# Side-chain recognition between an antibody Fv and a DUF4124 protein

The target is a DUF4124 domain-containing protein, possibly a single domain of it: MLSSLLTSALALALLAGPAPGWDGVYSYTQDGGRTAGGSPILVTWRLTLKGEACEFHGEGFQTLETFQCTAHATPQGLEVRFLRYPPPATGNRFGVEVYKPGAPLFTLSRLQGRVLTRWTGFVPDEGVARSPAPYLKKVK

The starting Fv, numbered sequentially along each chain: VH: QVQLQESGPGLVKPSETLSLTCTVSGFPIPQFFWHWVRQAPGKGLEWLGVILGYRVTNYNTPFTSRLTISVDTSKNQFSLKLSSVTAADTAVYYCARFSGFGSSHWGQGTLVTVSS VL: EIVLTQSPDFQSVTPKEKVTITCRASQSVSSGLHWYQQKPDQSPKLLIKHVSTLQSGIPSRFSGSGSGTDFTLTINSLEAEDAATYYCQQNLGFTSTFGQGTKLEIK

This is the structural model for those sequences.
């Protein structure tokens, strides 16, 4: 009798919890070497999570992107979805609205304490697989 | 893995419109630059133009009055229309993706012959 | 707009020789200079990206160098399979330009 109640309480606790401790800053740097002019080909992607709100920022070689986003709990971890370009912007640096509100961008999961990223609606320009891998790493 | 595949008619009559479609797998079209390149028989590669997203295009100067590149995101395709064709437009047409990091992906090419 | 001029247009070469192909730009190139190999009835294949970075799976006999307006593709010991046409490219994302090509044949 009491043993089955403890088992049930543990299962309910897992389902009732908010997103488990994802808050922080995550970073992934792509290194493509150097241009013909000697400039570094580096792009750093940064995800900042606070509760369900987030910001995803890419800066570097031919890249200046900022997405406001939302974080959604999943059975495997977290899904990051596009919300908007930060006002007053309505599109990327070329004026293009690539994503609509709610569009999935990528997911985070954990394996043995490591954060894994699976790219979905957003994909870095090159050097990535579509399977989960340790791209974004927590830095704060 | 990114794959690109051209499709469309292999024969087009002079003065008509050449129309080709590139089907893309592995990358979402609106996120990247997508290019068309052609090669006349025995000649070099000639860049035609590019599209980013749904509507940001840039065309090689000789083609600005005749060329339209467009996107169909529901099919993950982008397309080429070249109006008022002549025999000089006979070529193998490639769709391609050129990464800012320098890698590229090409379709296998499709020959279009402009002939009566 | 940039023009890329390759030299030579054509070269007949003996296996194991060193081959040098040049690409000269009409103005200084600071981004996106790449080299391609194309065999008959095939799509172009990327060999070298960003002047000197060898693409994965490309033999180490291929190398690239240069800066400013002058760039070079080198094949240090030509093999029969290297018979092809070679192109330099400048790609800026929103534009792209190709050299006219250099055809290599085996003697």
């Amino acid at each position: 009798m009491l043993s089955s109640l403890l088992t049930s309480a543990l299962a309910l606790a897992l389902l009732a919890g908010p997103a488990p401790g994802w808050d922080g800053v995550y970073s992934y740097t792509q290194d493509g070497g150097r241009t013909a002019g000697g400039s570094p080909i580096l792009v750093t992607w940064r995800l900042t999570l606070k509760g369900e709100a987030c910001e995803f920022h890419g800066e570097g070689f031919q890249t200046l992107e900022t997405f406001q986003c939302t974080a959604h709990a999943t059975p495997q971890g977290l899904e990051v979805r596009f919300l908007r370009y930060p006002p007053p912007a309505t599109g990327n640096r070329f004026g293009v609205e690539v994503y609509k509100p709610g569009a999935p961008l990528f997911t985070l999961s954990r394996l043995q304490g490591r954060v894994l990223t699976r790219w979905t609606g957003f994909v870095p320009d090159e050097g990535v697989a579509r399977s989960p891998a340790p791209y974004l790493k927590k830095v704060k | 893995q990114v794959q690109l595949q051209e499709s469309g008619p292999g024969l087009v009559k002079p003065s008509e419109t050449l129309s080709l479609t590139c089907t893309v797998s592995g990358f979402p079209i609106p996120q990247f630059f997508w290019h068309w390149v052609r090669q006349a028989p025995g000649k070099g590669l000639e860049w035609l133009g590019v599209i980013l997203g749904y509507r940001v295009t840039n065309y090689n100067t000789p083609f600005t009055s005749r060329l339209t590149i467009s996107v169909d995101t529901s099919k993950n395709q982008f397309s080429l229309k070249l109006s008022s064709v002549t025999a000089a437009d006979t070529a193998v047409y490639y769709c391609a993706r050129f990464s800012g990091f320098g890698s590229s992906h090409w379709g296998q090419g499709t020959l279009v012959t402009v002939s009566s | 707009e940039i023009v890329l001029t390759q030299s030579p247009d054509f070269q007949s070469v003996t296996p194991k020789e060193k081959v040098t192909i040049t690409c000269r730009a009409s103005q200084s190139v600071s981004s996106g200079l790449h080299w391609y190999q194309q065999k008959p009835d095939q799509s172009p294949k990327l060999l070298i990206k960003h002047v000197s970075t060898l693409q994965s799976g490309i033999p180490s006999r291929f190398s690239g160098s240069g800066s400013g307006t002058d760039f070079t593709l080198t094949i240090n010991s030509l093999e029969a399979e290297d018979a092809a046409t070679y192109y330099c490219q400048q790609n800026l994302g929103f534009t792209s330009t190709f050299g006219q090509g250099t055809k290599l044949e085996i003697k």

All structures and binding changes described here are computed predictions, not experimental observations.

## CDR-H3 and its neighbors

The first variant combines VH G100N and VH S103E. In the starting design, the backbone of VH G100 hydrogen-bonds to target D125, and VH S103 to target E126. According to the prediction, the pair makes the binder worse at holding the target, and it is dropped. VH N100 rests on target F61, and VH E103 against target E126 and G127. Target E126 gains a salt bridge to VH R97 but loses its bonds to VH S99 and VL K49. A new carboxylate beside this acidic loop may unsettle the polar network.

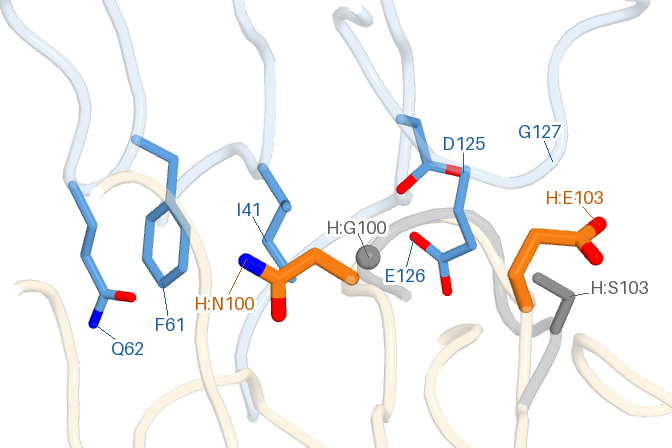
VH G100N and S103E near target F61, D125 and E126, with the old binder laid onto the new pose, old side chains gray, new ones orange and target residues blue. The close-ups each come from a single predicted structure, whose polar contacts are dashed; the text follows the consensus of the predictions, so the two can differ.

VH G100P alters the same loop position, while VL S31G removes a side chain that only grazes target T35, A36, F61 and Q62. Benchmarked against the parent sequence, meaning the best design so far, the variant ranks about equally for predicted binding and is not retained. The proline lacks the backbone bond to target D125 but lies against target F61 and Q62, so added packing may offset the loss.

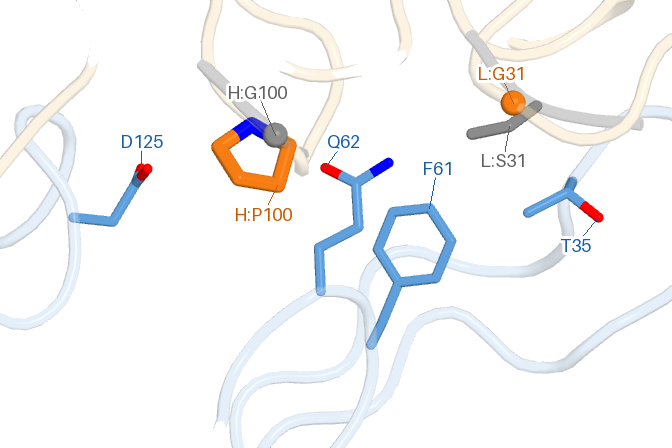
VH G100P and VL S31G beside target T35, F61, Q62 and D125.

VH L52N and VH F101N replace two hydrophobic residues. The leucine, in CDR-H2, touches target F94, and the phenylalanine nestles among target Q30, G32, I41, V43, D125 and E126. Taken together, the substitutions appear to disfavor modelled binding strongly and are discarded. No reliable pose emerges. Small amides probably cover these nonpolar surfaces poorly, though the two effects cannot be separated.

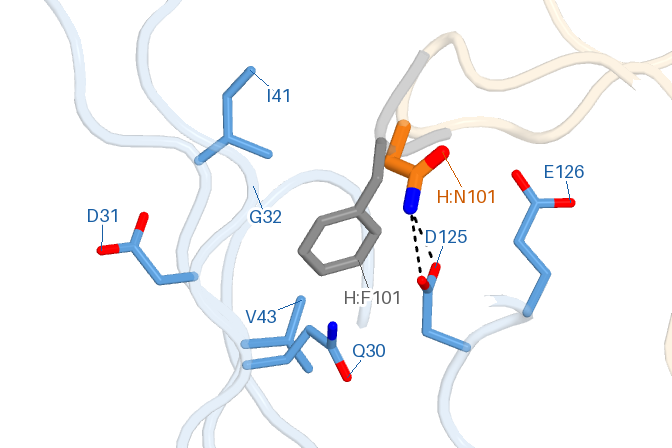
VH F101N among target Q30, G32, I41, V43, D125 and E126.

VH S99R replaces a serine that hydrogen-bonds to target D125 and E126, and comes with VL S31G. The model predicts a far weaker hold on the target, so the parent sequence stands. The complex is too uncertain to read contacts from. Because VL S31G is tolerated alongside VH G100P, suspicion falls on the arginine, which may be too long for this site despite its complementary charge.

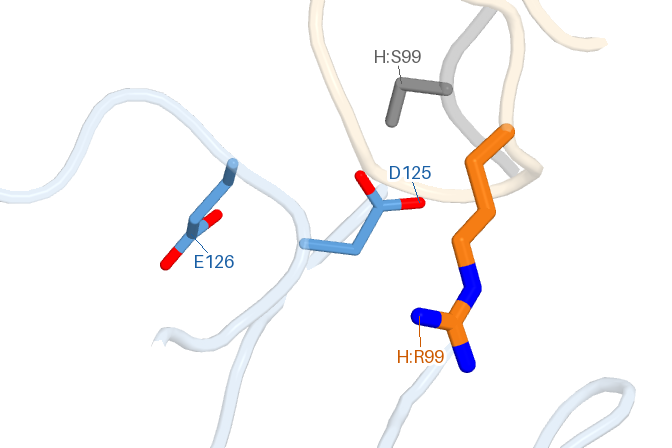
VH S99R beside target D125 and E126.

VH G100L adds a side chain where the backbone meets target D125, and VH S104G removes one with no lasting target contact. Against the parent sequence, this variant ranks higher for predicted binding, and both substitutions are carried forward. VH L100 keeps the backbone bond, while VL S31 and VL H50 now reach target F61. Leucine may help fill the interface, or glycine may let the loop settle differently.

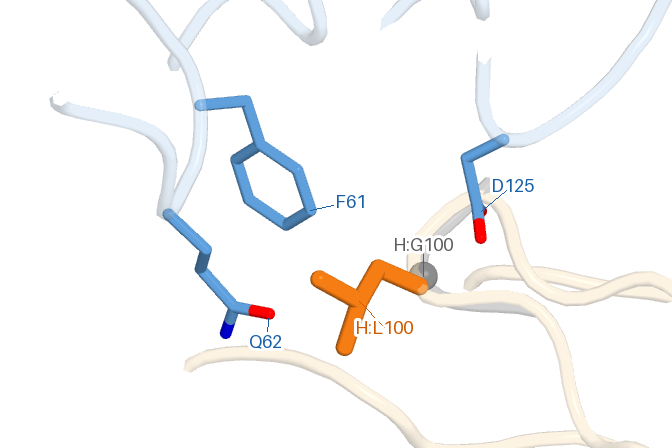
VH G100L with target F61, Q62 and D125.

## CDR-H2 and the target loop around F94

VH F33Y, in CDR-H1, is paired with VH L52D. Both original residues lean on target F94, and the leucine now also touches target V96. As a pair, the substitutions appear to disfavor computed binding heavily, and neither is kept. The model cannot place the Fv with confidence. Burying a carboxylate against nonpolar residues is a plausible cost, although the added hydroxyl could also interfere.

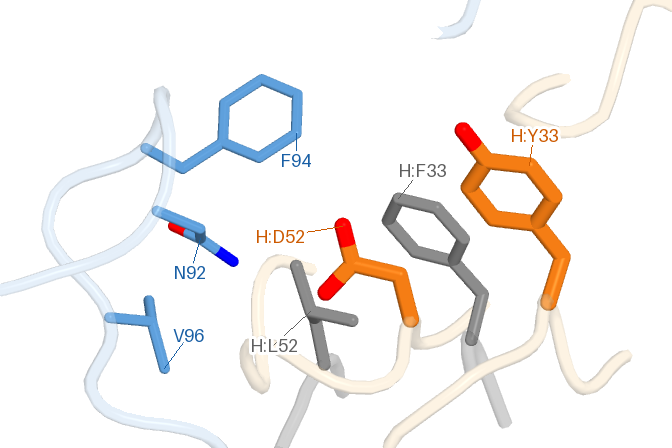
VH L52D and F33Y near target N92, F94 and V96.

VH L52Y and VH V56I enlarge the leucine on target F94 and V96 and the valine on target V96. According to the prediction, they make the binder far better at holding the target, and the variant becomes the parent sequence. VH Y52 preserves the packing and adds a hydrogen bond to target N92, VH I56 stays on target V96, and VL F94 meets target F94. Backbone bonds from VH F101 and S103 to the acidic loop disappear, as does the VL S31 contact with target F61. Tyrosine plausibly suits a hydrophobic patch with a polar rim, but isoleucine may share the credit.

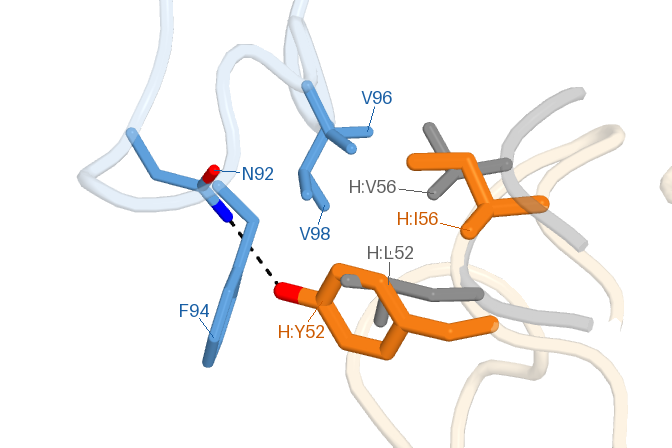
VH L52Y and V56I with target N92, F94, V96 and V98.

VH Y52W exchanges that tyrosine for a larger ring system, and VH S99N replaces a serine bonded to target E126. Compared with the parent sequence, the variant ranks far lower for predicted binding and is set aside. It yields no dependable structure. Tryptophan lacks the hydroxyl that likely reaches target N92, and either new side chain could crowd its site.

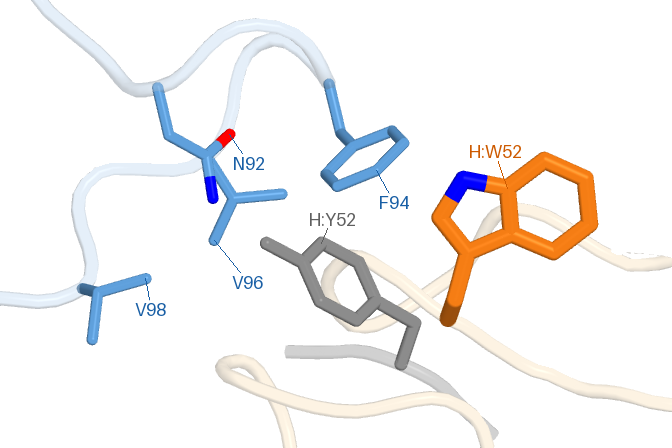
VH Y52W near target N92, F94, V96 and V98.

## The central loops, between target Q62, F94 and D125

VH L100I reshapes a residue that lies against target Q62 and D125, while VL G93Y changes a CDR-L3 glycine with no persistent contact. In combination they appear to favor predicted binding, and both enter the parent sequence. VH I100 keeps the leucine's packing and its backbone bond to target D125. VL Y93 touches target Q62 and F94, and hydrogen-bonds to target R93 and the Q62 backbone. This bridge between two target loops may contribute, though the isoleucine's effect is not isolated.

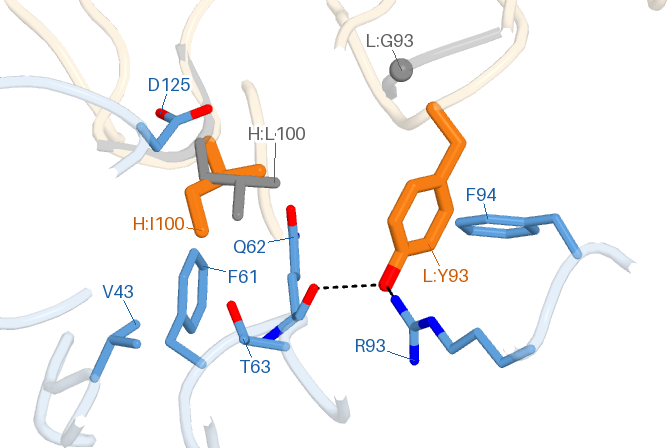
VH L100I and VL G93Y with target F61, Q62, R93, F94 and D125.

VH Y52R replaces the ring that contacts target N92, F94 and V96, and VH S99T adds a methyl group to the serine bonded to target D125 and E126. The predicted hold on the target is much weaker, and the parent sequence remains. Without a trustworthy pose, the cause is conjectural: arginine brings charge to a largely nonpolar patch, and even threonine may be too bulky at VH 99.

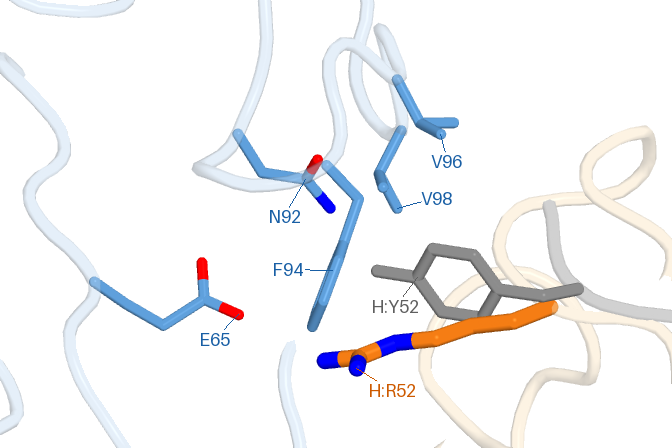
VH Y52R near target E65, N92, F94 and V96.

VH I100H and VH F101E change adjacent CDR-H3 residues, one against target Q62 and D125, the other spanning the target's I41 and V43 surface and its acidic loop. Benchmarked against the parent sequence, the variant ranks far lower for computed binding and is dropped. VH H100 retains only target Q62. VH E101 loses the ring's packing and sits near target D125, while VH S99 lets go of target E126. Lost hydrophobic burial and repulsion between like charges are likely contributors.

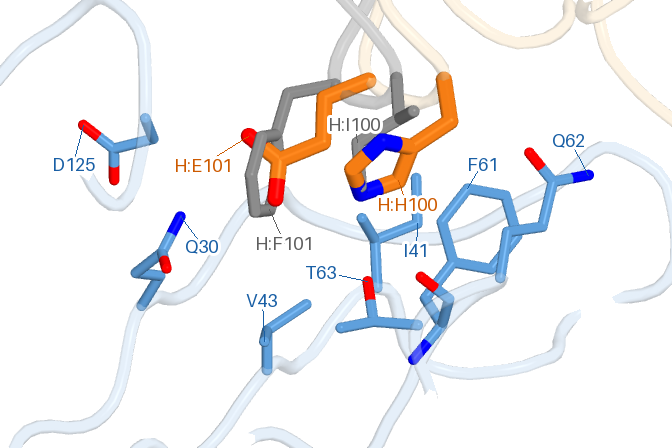
VH F101E and I100H among target Q30, I41, V43, Q62 and D125.

VH Y52N shortens the residue on target N92, F94 and V96, while VH R97Q replaces an arginine that forms a salt bridge with target D125 and bonds to its backbone. Jointly they appear to disfavor modelled binding sharply, and neither is adopted. The binding geometry is unresolved. The amides can still form hydrogen bonds, but presumably cannot stand in for an aromatic face or a positive charge.

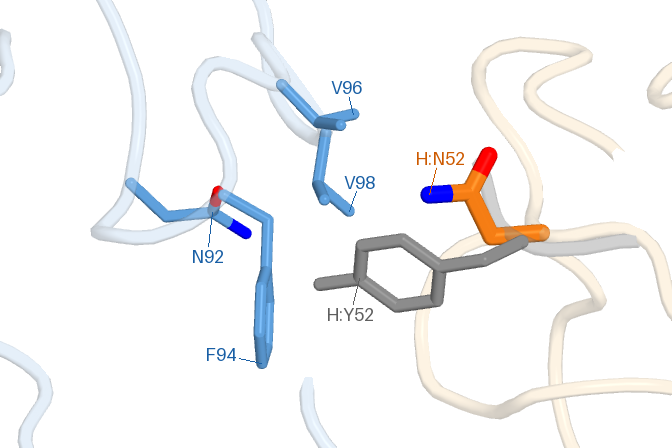
VH Y52N near target N92, F94 and V96, with the variant laid onto the earlier design's pose.

## The light-chain surface and the CDR-H2 edge

VL H50M replaces a CDR-L2 histidine resting on target I41 and F61, and VL Y93T replaces the tyrosine linking target Q62, R93 and F94. According to the prediction, the binder holds the target about as well as before, and the parent sequence is kept. VL M50 retains target I41, and VL T93 retains target F94. VL S31 loses its bond to target Q62, but the backbones of VL S30 and S31 gain bonds to target T35, A36 and G37. These may compensate, which suggests that the tyrosine's bonds are replaceable.

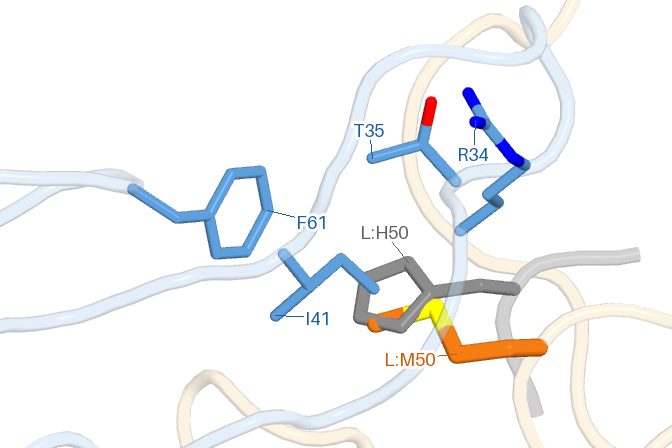
VL H50M beside target R34, T35, I41 and F61.

VH Y54H changes a tyrosine bonded to the backbone of target V98, and VL L92Q a leucine touching target Q62. The variant ranks roughly level with the parent sequence for predicted binding and does not replace it. VH H54 only brushes target E97 and V98, and VL Q92 makes no stable contact. VH I56 leaves target V96, while VH F27 gains target D125. The contacts do not clearly explain why these losses cost so little.

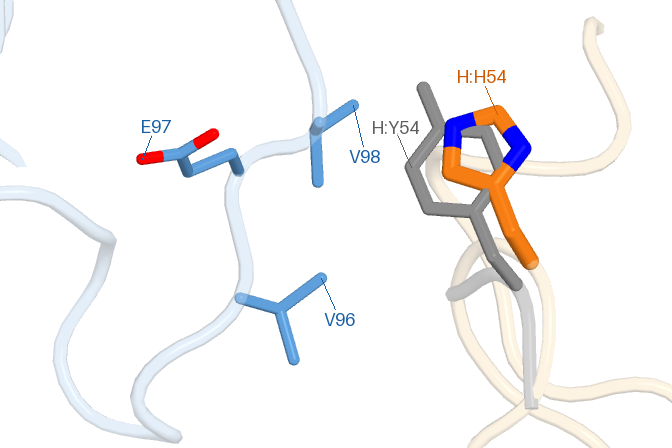
VH Y54H near target V96, E97 and V98.

## The whole interface

The best design carries VH L52Y, V56I, G100I and S104G with VL G93Y, and is predicted to bind far better than the starting Fv: VH: QVQLQESGPGLVKPSETLSLTCTVSGFPIPQFFWHWVRQAPGKGLEWLGVIYGYRITNYNTPFTSRLTISVDTSKNQFSLKLSSVTAADTAVYYCARFSIFGSGHWGQGTLVTVSS VL: EIVLTQSPDFQSVTPKEKVTITCRASQSVSSGLHWYQQKPDQSPKLLIKHVSTLQSGIPSRFSGSGSGTDFTLTINSLEAEDAATYYCQQNLYFTSTFGQGTKLEIK

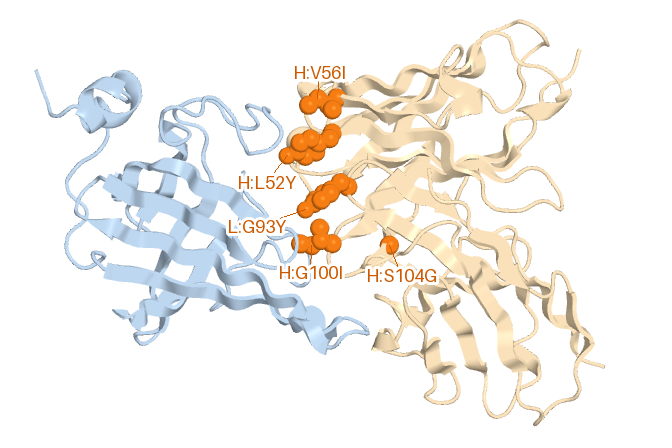
The final complex, with the target pale blue, the binder pale orange and side chains that differ from the start as orange spheres.

The predictions favor a binder that covers two hydrophobic surfaces while satisfying the target's acidic loop. Phenylalanine at VH 101 covers target I41 and V43. Tyrosine at VH 52, supported by VH F33 and I56, covers target F94 and V96 and bonds to target N92. Target D125 and E126 are served by positive charges at VH 97 and VL 49 and small serines at VH 99 and 103, with leucine or isoleucine alongside at VH 100. VL 50, 92 and 93 and VH 54 seem more permissive.

Because the substitutions come in pairs, these preferences remain inferences. The predictions argue against acidic residues near target D125 and E126, enlarging VH S99, neutralizing VH R97, making VH 101 polar, and placing a charged, small polar or oversized side chain at VH 52.